# Reshaping a nanobody against a NIPSNAP family protein

The starting design is a 125-residue nanobody that lies across the helices and strands of a NIPSNAP family protein from Gordonia jinghuaiqii. All structures and binding effects here are predictions and may be mistaken.

Target: MIFEIRDYVAVPGKLPALISLFNEVSKPLMGKHELELVTAGMTCIGEDAFNGISYTIRFADLGDLDAKWSAFLSDPVWVTELAARTADGPIVGKMTRRVFDETPFGTIA

Starting nanobody: QVQLQESGGGLVQAGGSLRLSCAASGHSLLAETMGWFRQAPGKEREFVGAISIPLLTTSYADSVKDRFTISRDNAKNTVYLEMNNLKPEDTAVYYCAADSDYNPEDFEGLPYDYWGQGTQVTVSS

Predicted complex (target, then binder):
């Protein structure tokens, strides 16, 4: 199994819009396309506290990641909702991602 | 990982147009950002422009702004560089590159871990 962590920083003043995009569009589409959401949270301490969100998705391997993200990004709901919600400007200020492999550590809890 | 292949380079007269393509294969969705760079003989590699794959947001170097356009064909997993009103100073090897991060305030500063082999563009006066 592999895990992808995505860390987002909102455009200043746009954190509510970013959370809304995630809850109303991203999360339902993850369910539809079988992207297994493991955790989600708002940054409370550290760099960009109260202006960022982070979430983790589990995949079988990189091929599974590629197929499921491809389906997500090609979904007309994603294309339409993103365009509508960013019509007055961007919501995402930046995003970083990390993919890690659990194999060296075995299953943890 | 991600394999990138440029195409569409060639010889063109000043004022002409070309469209370059960058086809991504392998685990192509590891690329969040696709960038175009160029390197003229004896010069440092320079940033041309970039696009976010999921967000379709674009950014361009000042020297090519209003002449070059980056777009993506979602169905073909291909990014295009449409170059118009070409000048002799646009002569270079053009490279596409990919990065796993998105930073619209500094697309140029991303590490770009995946690179194509390049395609030659020659603009004659």
């Amino acid at each position: 199994m592999i895990f992808e962590i995505r860390d987002y920083v909102a455009v200043p003043g746009k954190l509510p819009a970013l959370i809304s995009l995630f809850n109303e569009v991203s999360k339902p589409l993850m369910g539809k396309h079988e992207l297994e959401l493991v955790t989600a949270g708002m940054t409370c301490i550290g760099e960009d506290a109260f202006n960022g969100i982070s979430y983790t998705i589990r995949f079988a391997d990189l091929g599974d990641l590629d197929a499921k993200w491809s389906a997500f990004l090609s979904d007309p709901v994603w294309v339409t909702e993103l365009a509508a919600r960013t019509a007055d400007g961007p919501i995402v200020g930046k995003m970083t991602r990390r993919v890690f492999d659990e194999t060296p550590f075995g299953t943890i809890a | 990982q991600v394999q990138l292949q440029e195409s569409g380079g060639g010889l063109v007269q000043a004022g002409g147009s070309l469209r370059l393509s960058c086809a991504a294969s392998g685990h192509s969705l590891l690329a969040e950002t696709m960038g175009w760079f160029r390197q003229a003989p004896g010069k440092e590699r320079e940033f041309v422009g970039a696009i976010s794959i999921p967000l379709l947001t674009t950014s361009y170097a000042d020297s090519v702004k209003d002449r070059f356009t980056i777009s993506r064909d979602n169905a073909k997993n291909t990014v295009y560089l449409e170059m118009n009103n070409l000048k002799p100073e646009d002569t270079a090897v053009y490279y596409c590159a990919a990065d796993s991060d998105y930073n619209p305030e500094d697309f140029e500063g991303l590490p770009y871990d995946y690179w194509g082999q390049g395609t030659q563009v020659t603009v004659s006066s």

Numbering is sequential along each chain, not by an antibody scheme. CDR1 rests on the target's helical L62, D66, W69 and S70, with the binder's E32 forming a salt bridge to target R6. CDR2 meets target L73, L82 and V92, while CDR3 follows the target strand from G93 to R97. Each trial alters the template, meaning the best design so far.

## Trial 1: L30->K/Y102->K

Placing lysines in CDR1 and CDR3 is predicted to weaken binding. In the template, L30 rests against target L62, and Y102 covers target V92 and K94. The variant has no reliable pose. Positive charge near the target's K94 and R97 may be unwelcome, but neither change is tested alone.

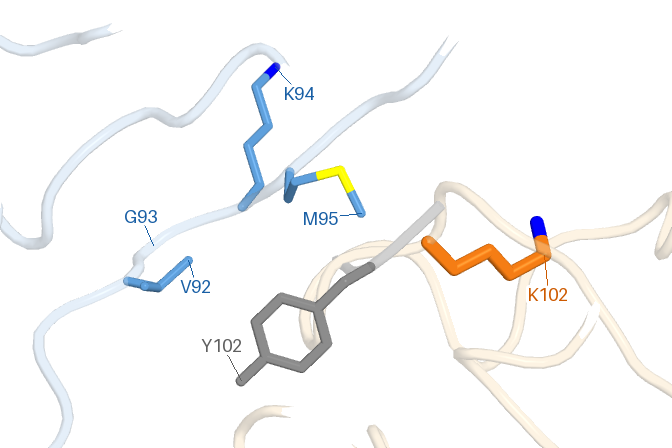
Y102->K laid onto the template's pose beside target V92 to M95, with the old side chain gray, the new one orange and target residues blue. In every panel, a dashed line is a polar contact in that particular model; the text goes by what most predictions agree on, which may be fewer bonds.

## Trial 2: L55->D/D101->S

This CDR2 and CDR3 pair is inferior by the score. L55 ordinarily touches target L82 and V92, while D101 hydrogen-bonds to the backbone of target R97. The variant cannot be placed confidently. Aspartate may suit that greasy patch poorly, or serine may be too short to replace D101.

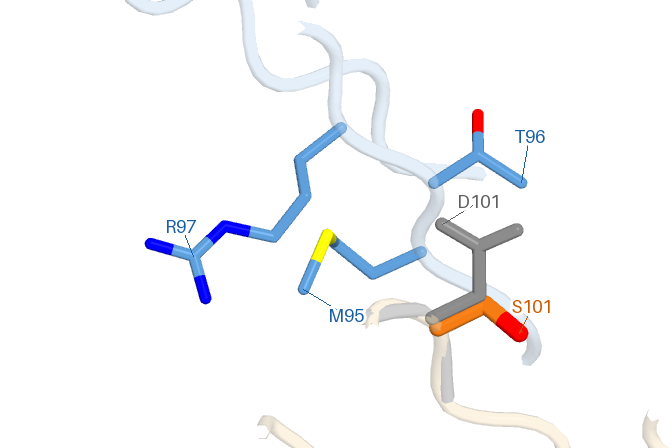
D101->S near target M95, T96 and R97.

## Trial 3: H27->L

Leucine at this CDR1 position weakens predicted binding. H27 lies against target L62, seemingly a reasonable neighbor for leucine, yet the variant's pose is uncertain. The contacts do not explain why.

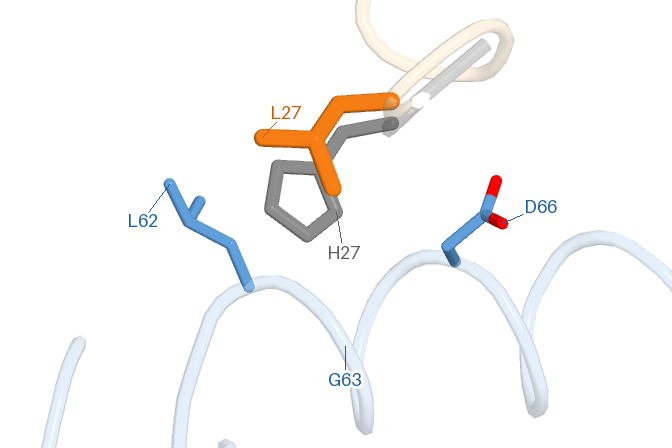
H27->L with target L62, G63 and D66.

## Trial 4: S100->G

Glycine in CDR3 leaves the score about level, so the template stays. S100 sits against target R97, whereas glycine only grazes M95 and R97. The serine side chain apparently contributes little.

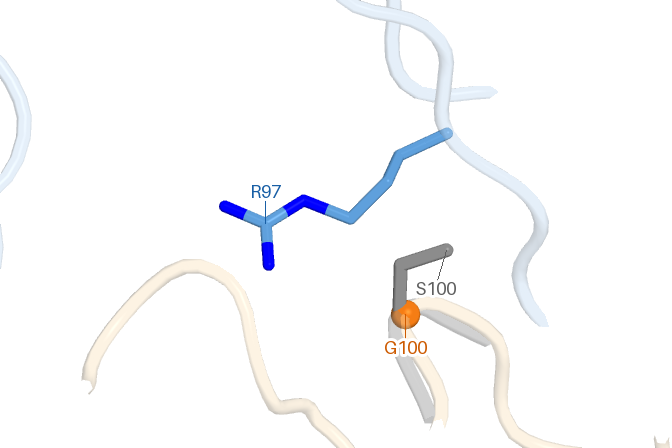
S100->G beside target R97.

## Trial 5: L55->I/N103->S

Together, these CDR2 and CDR3 changes are inferior by the score. The template's L55 meets target L82 and V92, and its N103 meets target K94. No dependable pose emerges for the variant. Isoleucine branches closer to the backbone and serine is shorter than asparagine, so either could disturb the fit.

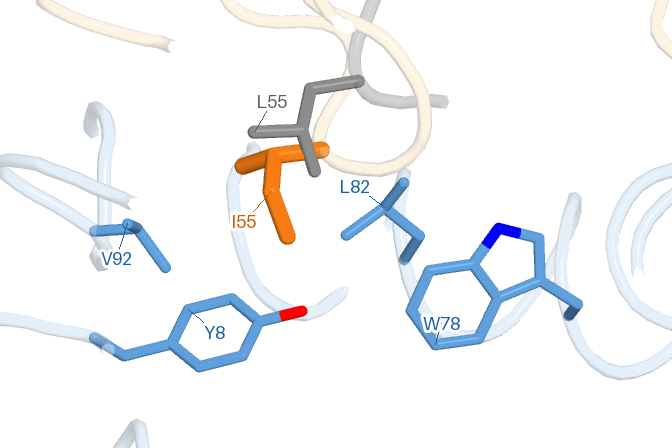
L55->I among target Y8, W78, L82 and V92.

## Trial 6: P104->I

Isoleucine in CDR3 is predicted to strengthen binding greatly, and this design becomes the template. Proline only rests on target G93. Isoleucine also reaches target P90 and forms a backbone-to-backbone hydrogen bond with G93. Proline lacks an amide hydrogen, so replacing it plausibly lets the loop pair with the strand.

The binder's Y102 gains contact with target G93 and a hydrogen bond to the V92 backbone, and the backbone of its P54 bonds to target W78. Binder L30 and L55 lose touch with target L62 and L82, respectively.

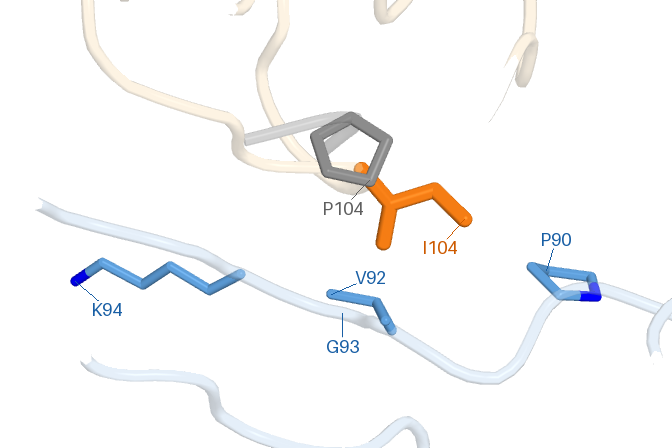
P104->I with target P90, V92, G93 and K94.

## Trial 7: Y102->V

Valine in CDR3 is far inferior by the score. Tyrosine spans target V92 through M95, while valine keeps only the packing and backbone bond at M95. A new salt bridge from binder E32 to target R97 does not compensate, suggesting that the ring's reach and its hydroxyl matter.

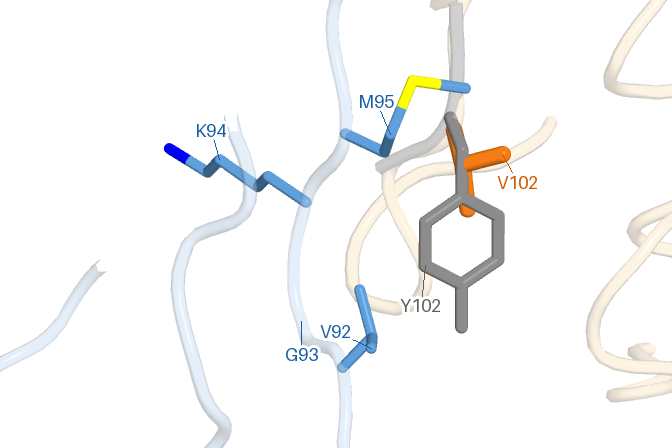
Y102->V along target V92 to M95.

## Trial 8: S28->R/S100->Q

These CDR1 and CDR3 changes leave predicted binding essentially unchanged and are not kept. Both positions retain their backbone hydrogen bonds, to target D66 and R97 respectively. R28 adds a salt bridge with D66, and Q100 bonds to the R97 backbone. The cost of shedding water may offset these polar gains.

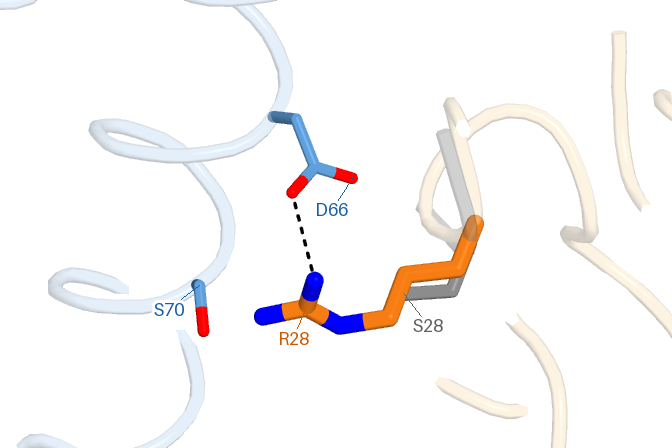
S28->R near target D66 and S70.

## Trial 9: L30->I

Isoleucine in CDR1 scores about the same, and leucine stays. Either residue bonds to target R97 through its backbone, which probably explains the tolerance.

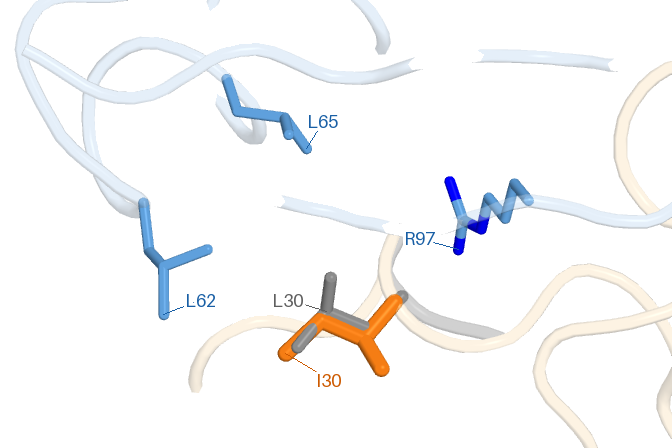
L30->I with target L62, L65 and R97.

## Trial 10: S100->F/D101->E

This CDR3 pair is superior by the score and joins the template. Position 100 trades a backbone hydrogen bond to target R97 for packing against it, a common arrangement for an aromatic ring and arginine. E101 still touches target T96 but loses aspartate's bond to the R97 backbone. In the binder's framework, N74 gains a backbone bond to target S74. Neither change can be credited alone.

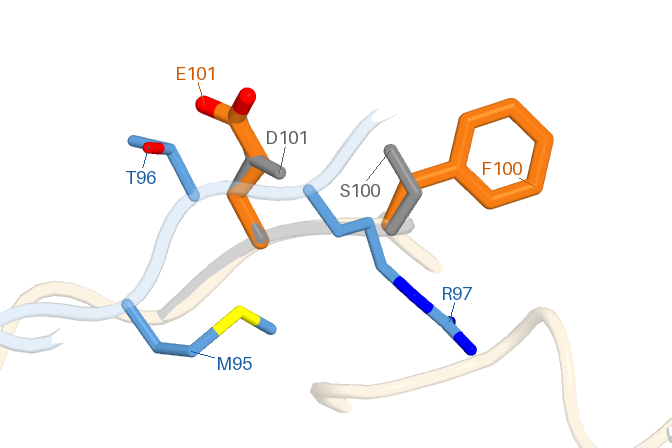
S100->F/D101->E beside target M95, T96 and R97.

## Trial 11: A31->Y

Tyrosine in CDR1 is predicted to weaken binding. Alanine just brushes target R97, and the larger ring finds no lasting partner on the target. Its bulk may disturb the loop, though the contacts give no clear cause.

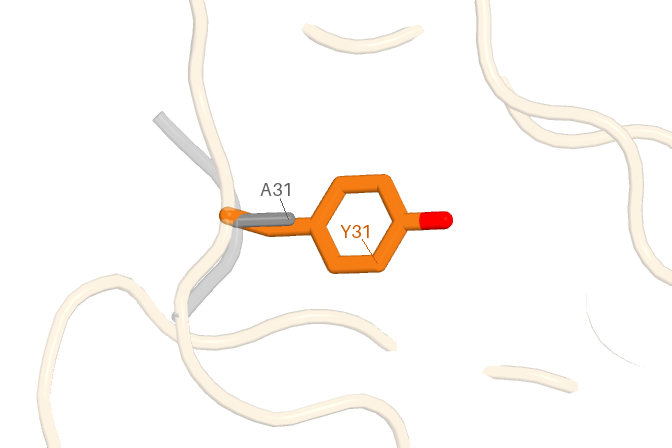
A31->Y, with no target residue close enough to draw.

## Trial 12: F100->L

Leucine in CDR3 is about even by the score, so phenylalanine remains. Both lie against target R97, suggesting that an aromatic ring is not essential. Binder S28 picks up another hydrogen bond to target D66 without evident benefit.

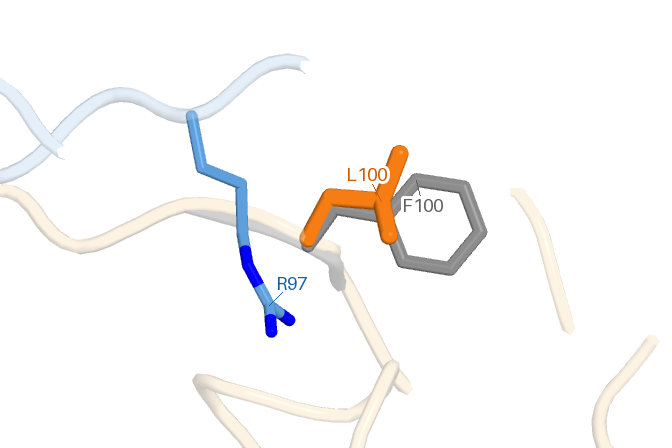
F100->L beside target R97.

## Trial 13: S28->P

Predicted binding weakens with proline in CDR1. Serine's backbone hydrogen-bonds to target D66, which proline hardly reaches. The missing amide hydrogen is a likely cause, since arginine preserves that bond and is tolerated in trial 8.

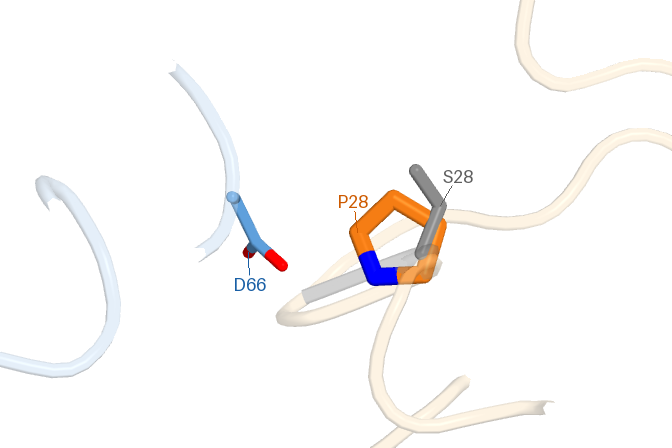
S28->P next to target D66.

## Trial 14: L55->V

Valine in CDR2 is predicted to weaken binding sharply. Leucine rests on target V92, but the shorter valine merely skims target L82. The backbone bonds from binder P54 to target W78 and from binder N74 to target S74 also vanish, so leucine may help seat this whole side.

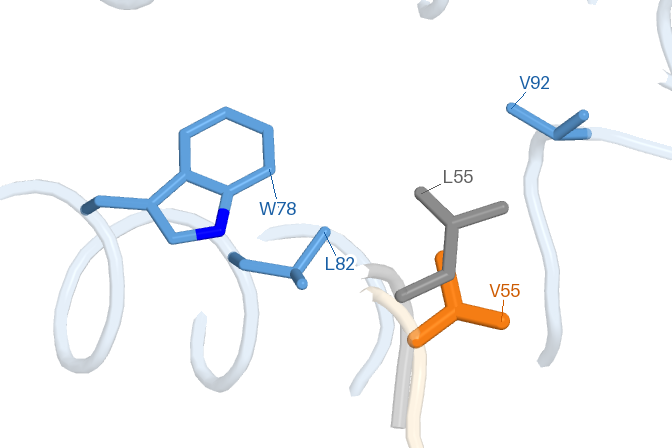
L55->V with target W78, L82 and V92.

## Trial 15: Y102->V

On the current template, this CDR3 change is again far inferior by the score. Valine holds on to target M95 but gives up tyrosine's contacts with V92, G93 and K94. Binder E32 gains a salt bridge to target R97 and binder N103 touches target K94, but neither appears to replace the ring.

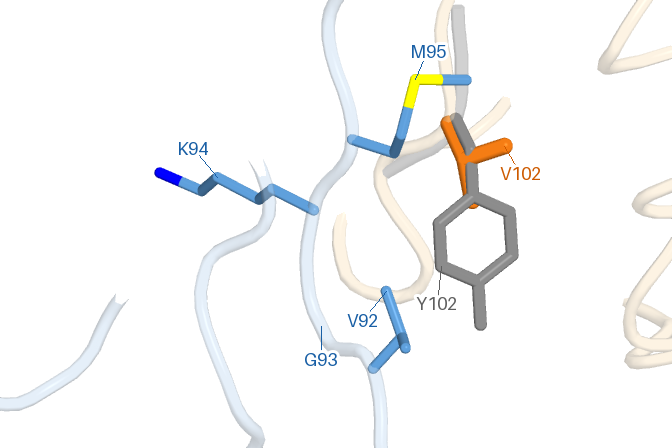
Y102->V beside target V92, G93, K94 and M95.

## Trial 16: L30->I/I104->N

Combining these CDR1 and CDR3 changes weakens predicted binding. I30 keeps its bond to target R97 and gains contacts with D66, W69, S70 and L73. Binder L29 shifts from target D66 and W69 toward L62 and L65, and binder H27 loses target L62.

N104 preserves isoleucine's contacts with target P90 and G93, though its polar side chain may suit them less. L30->I alone is neutral on an earlier template, which casts suspicion on asparagine, but the rearranged CDR1 could also be responsible.

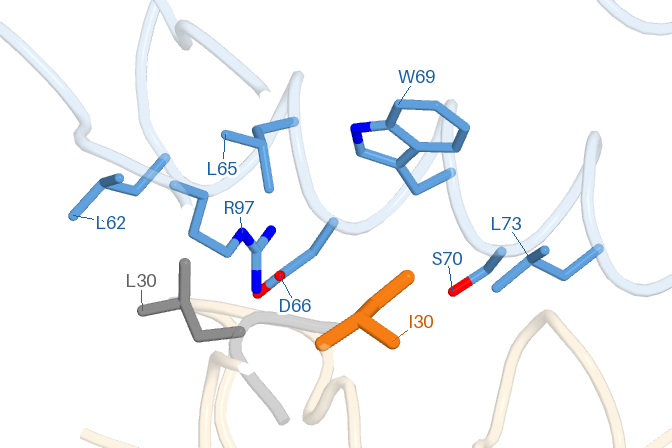
L30->I among target L62, L65, D66, W69, S70, L73 and R97.

## Trial 17: L55->R

Arginine in CDR2 is far inferior by the score. Like leucine, it touches target V92, but binder L29 loses its backbone bonds to target D66 and R97 and its packing on W69. A long, charged side chain in this nonpolar patch may push the nanobody out of position.

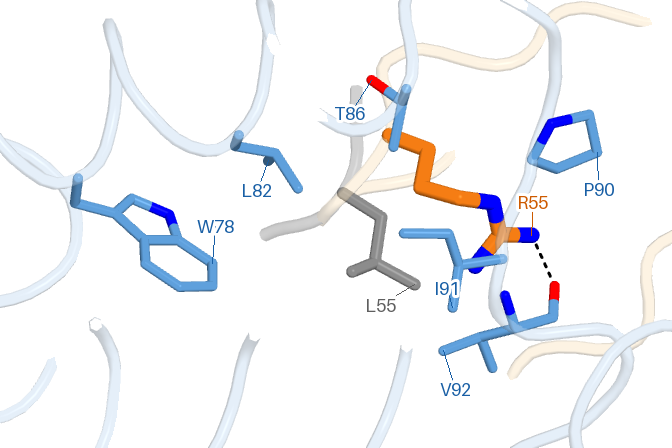
L55->R with target W78, L82, T86, P90, I91 and V92.

## Trial 18: P54->L

Leucine in CDR2 is predicted to strengthen binding and is kept. It preserves proline's contact with target L73 and backbone bond to W78, and adds packing against Y8 and W78, apparently filling an aromatic hollow. Binder E101 also gains a hydrogen bond to the target R97 backbone.

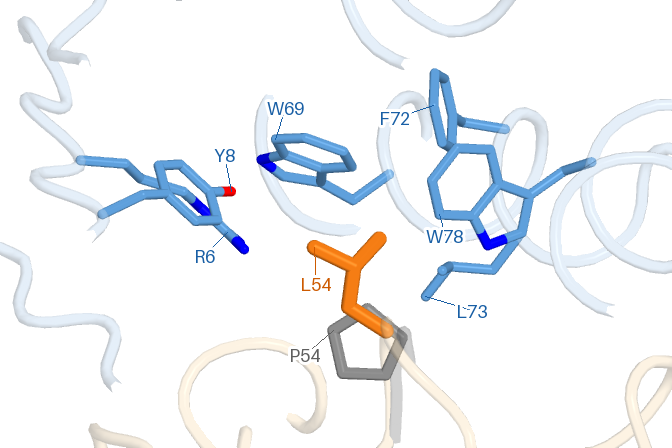
P54->L among target R6, Y8, W69, F72, L73 and W78.

## What this target wants

The best design carries P54->L/S100->F/D101->E/P104->I. It is far superior to the start by the score, and its interface is confidently predicted.

Final nanobody: QVQLQESGGGLVQAGGSLRLSCAASGHSLLAETMGWFRQAPGKEREFVGAISILLLTTSYADSVKDRFTISRDNAKNTVYLEMNNLKPEDTAVYYCAADFEYNIEDFEGLPYDYWGQGTQVTVSS

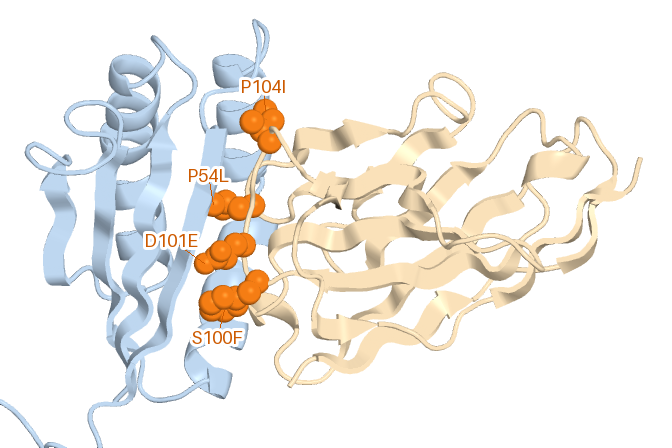
The final complex, with the target pale blue, the binder pale orange and the changed side chains as orange spheres.

The predictions favor a CDR3 that pairs backbones with target G93 and M95, with tyrosine at binder position 102 covering the strand and isoleucine at 104 reaching target P90. Position 100 is more forgiving: phenylalanine and leucine do similarly well alongside E101.

In CDR2, they favor leucine at both 54 and 55, against the target's nonpolar Y8, L73, W78 and V92. In CDR1, they favor preserving the backbone bonds from positions 28 to 30 to target D66 and R97, with H27 retained and a small residue at 31. Binder E32 keeps its salt bridge to target R6, though its importance is untested.

The changes to avoid, as modelled, are proline at 28 or 104, valine at 102, and a shorter or charged side chain at 55. Extra polar contacts do not reliably help.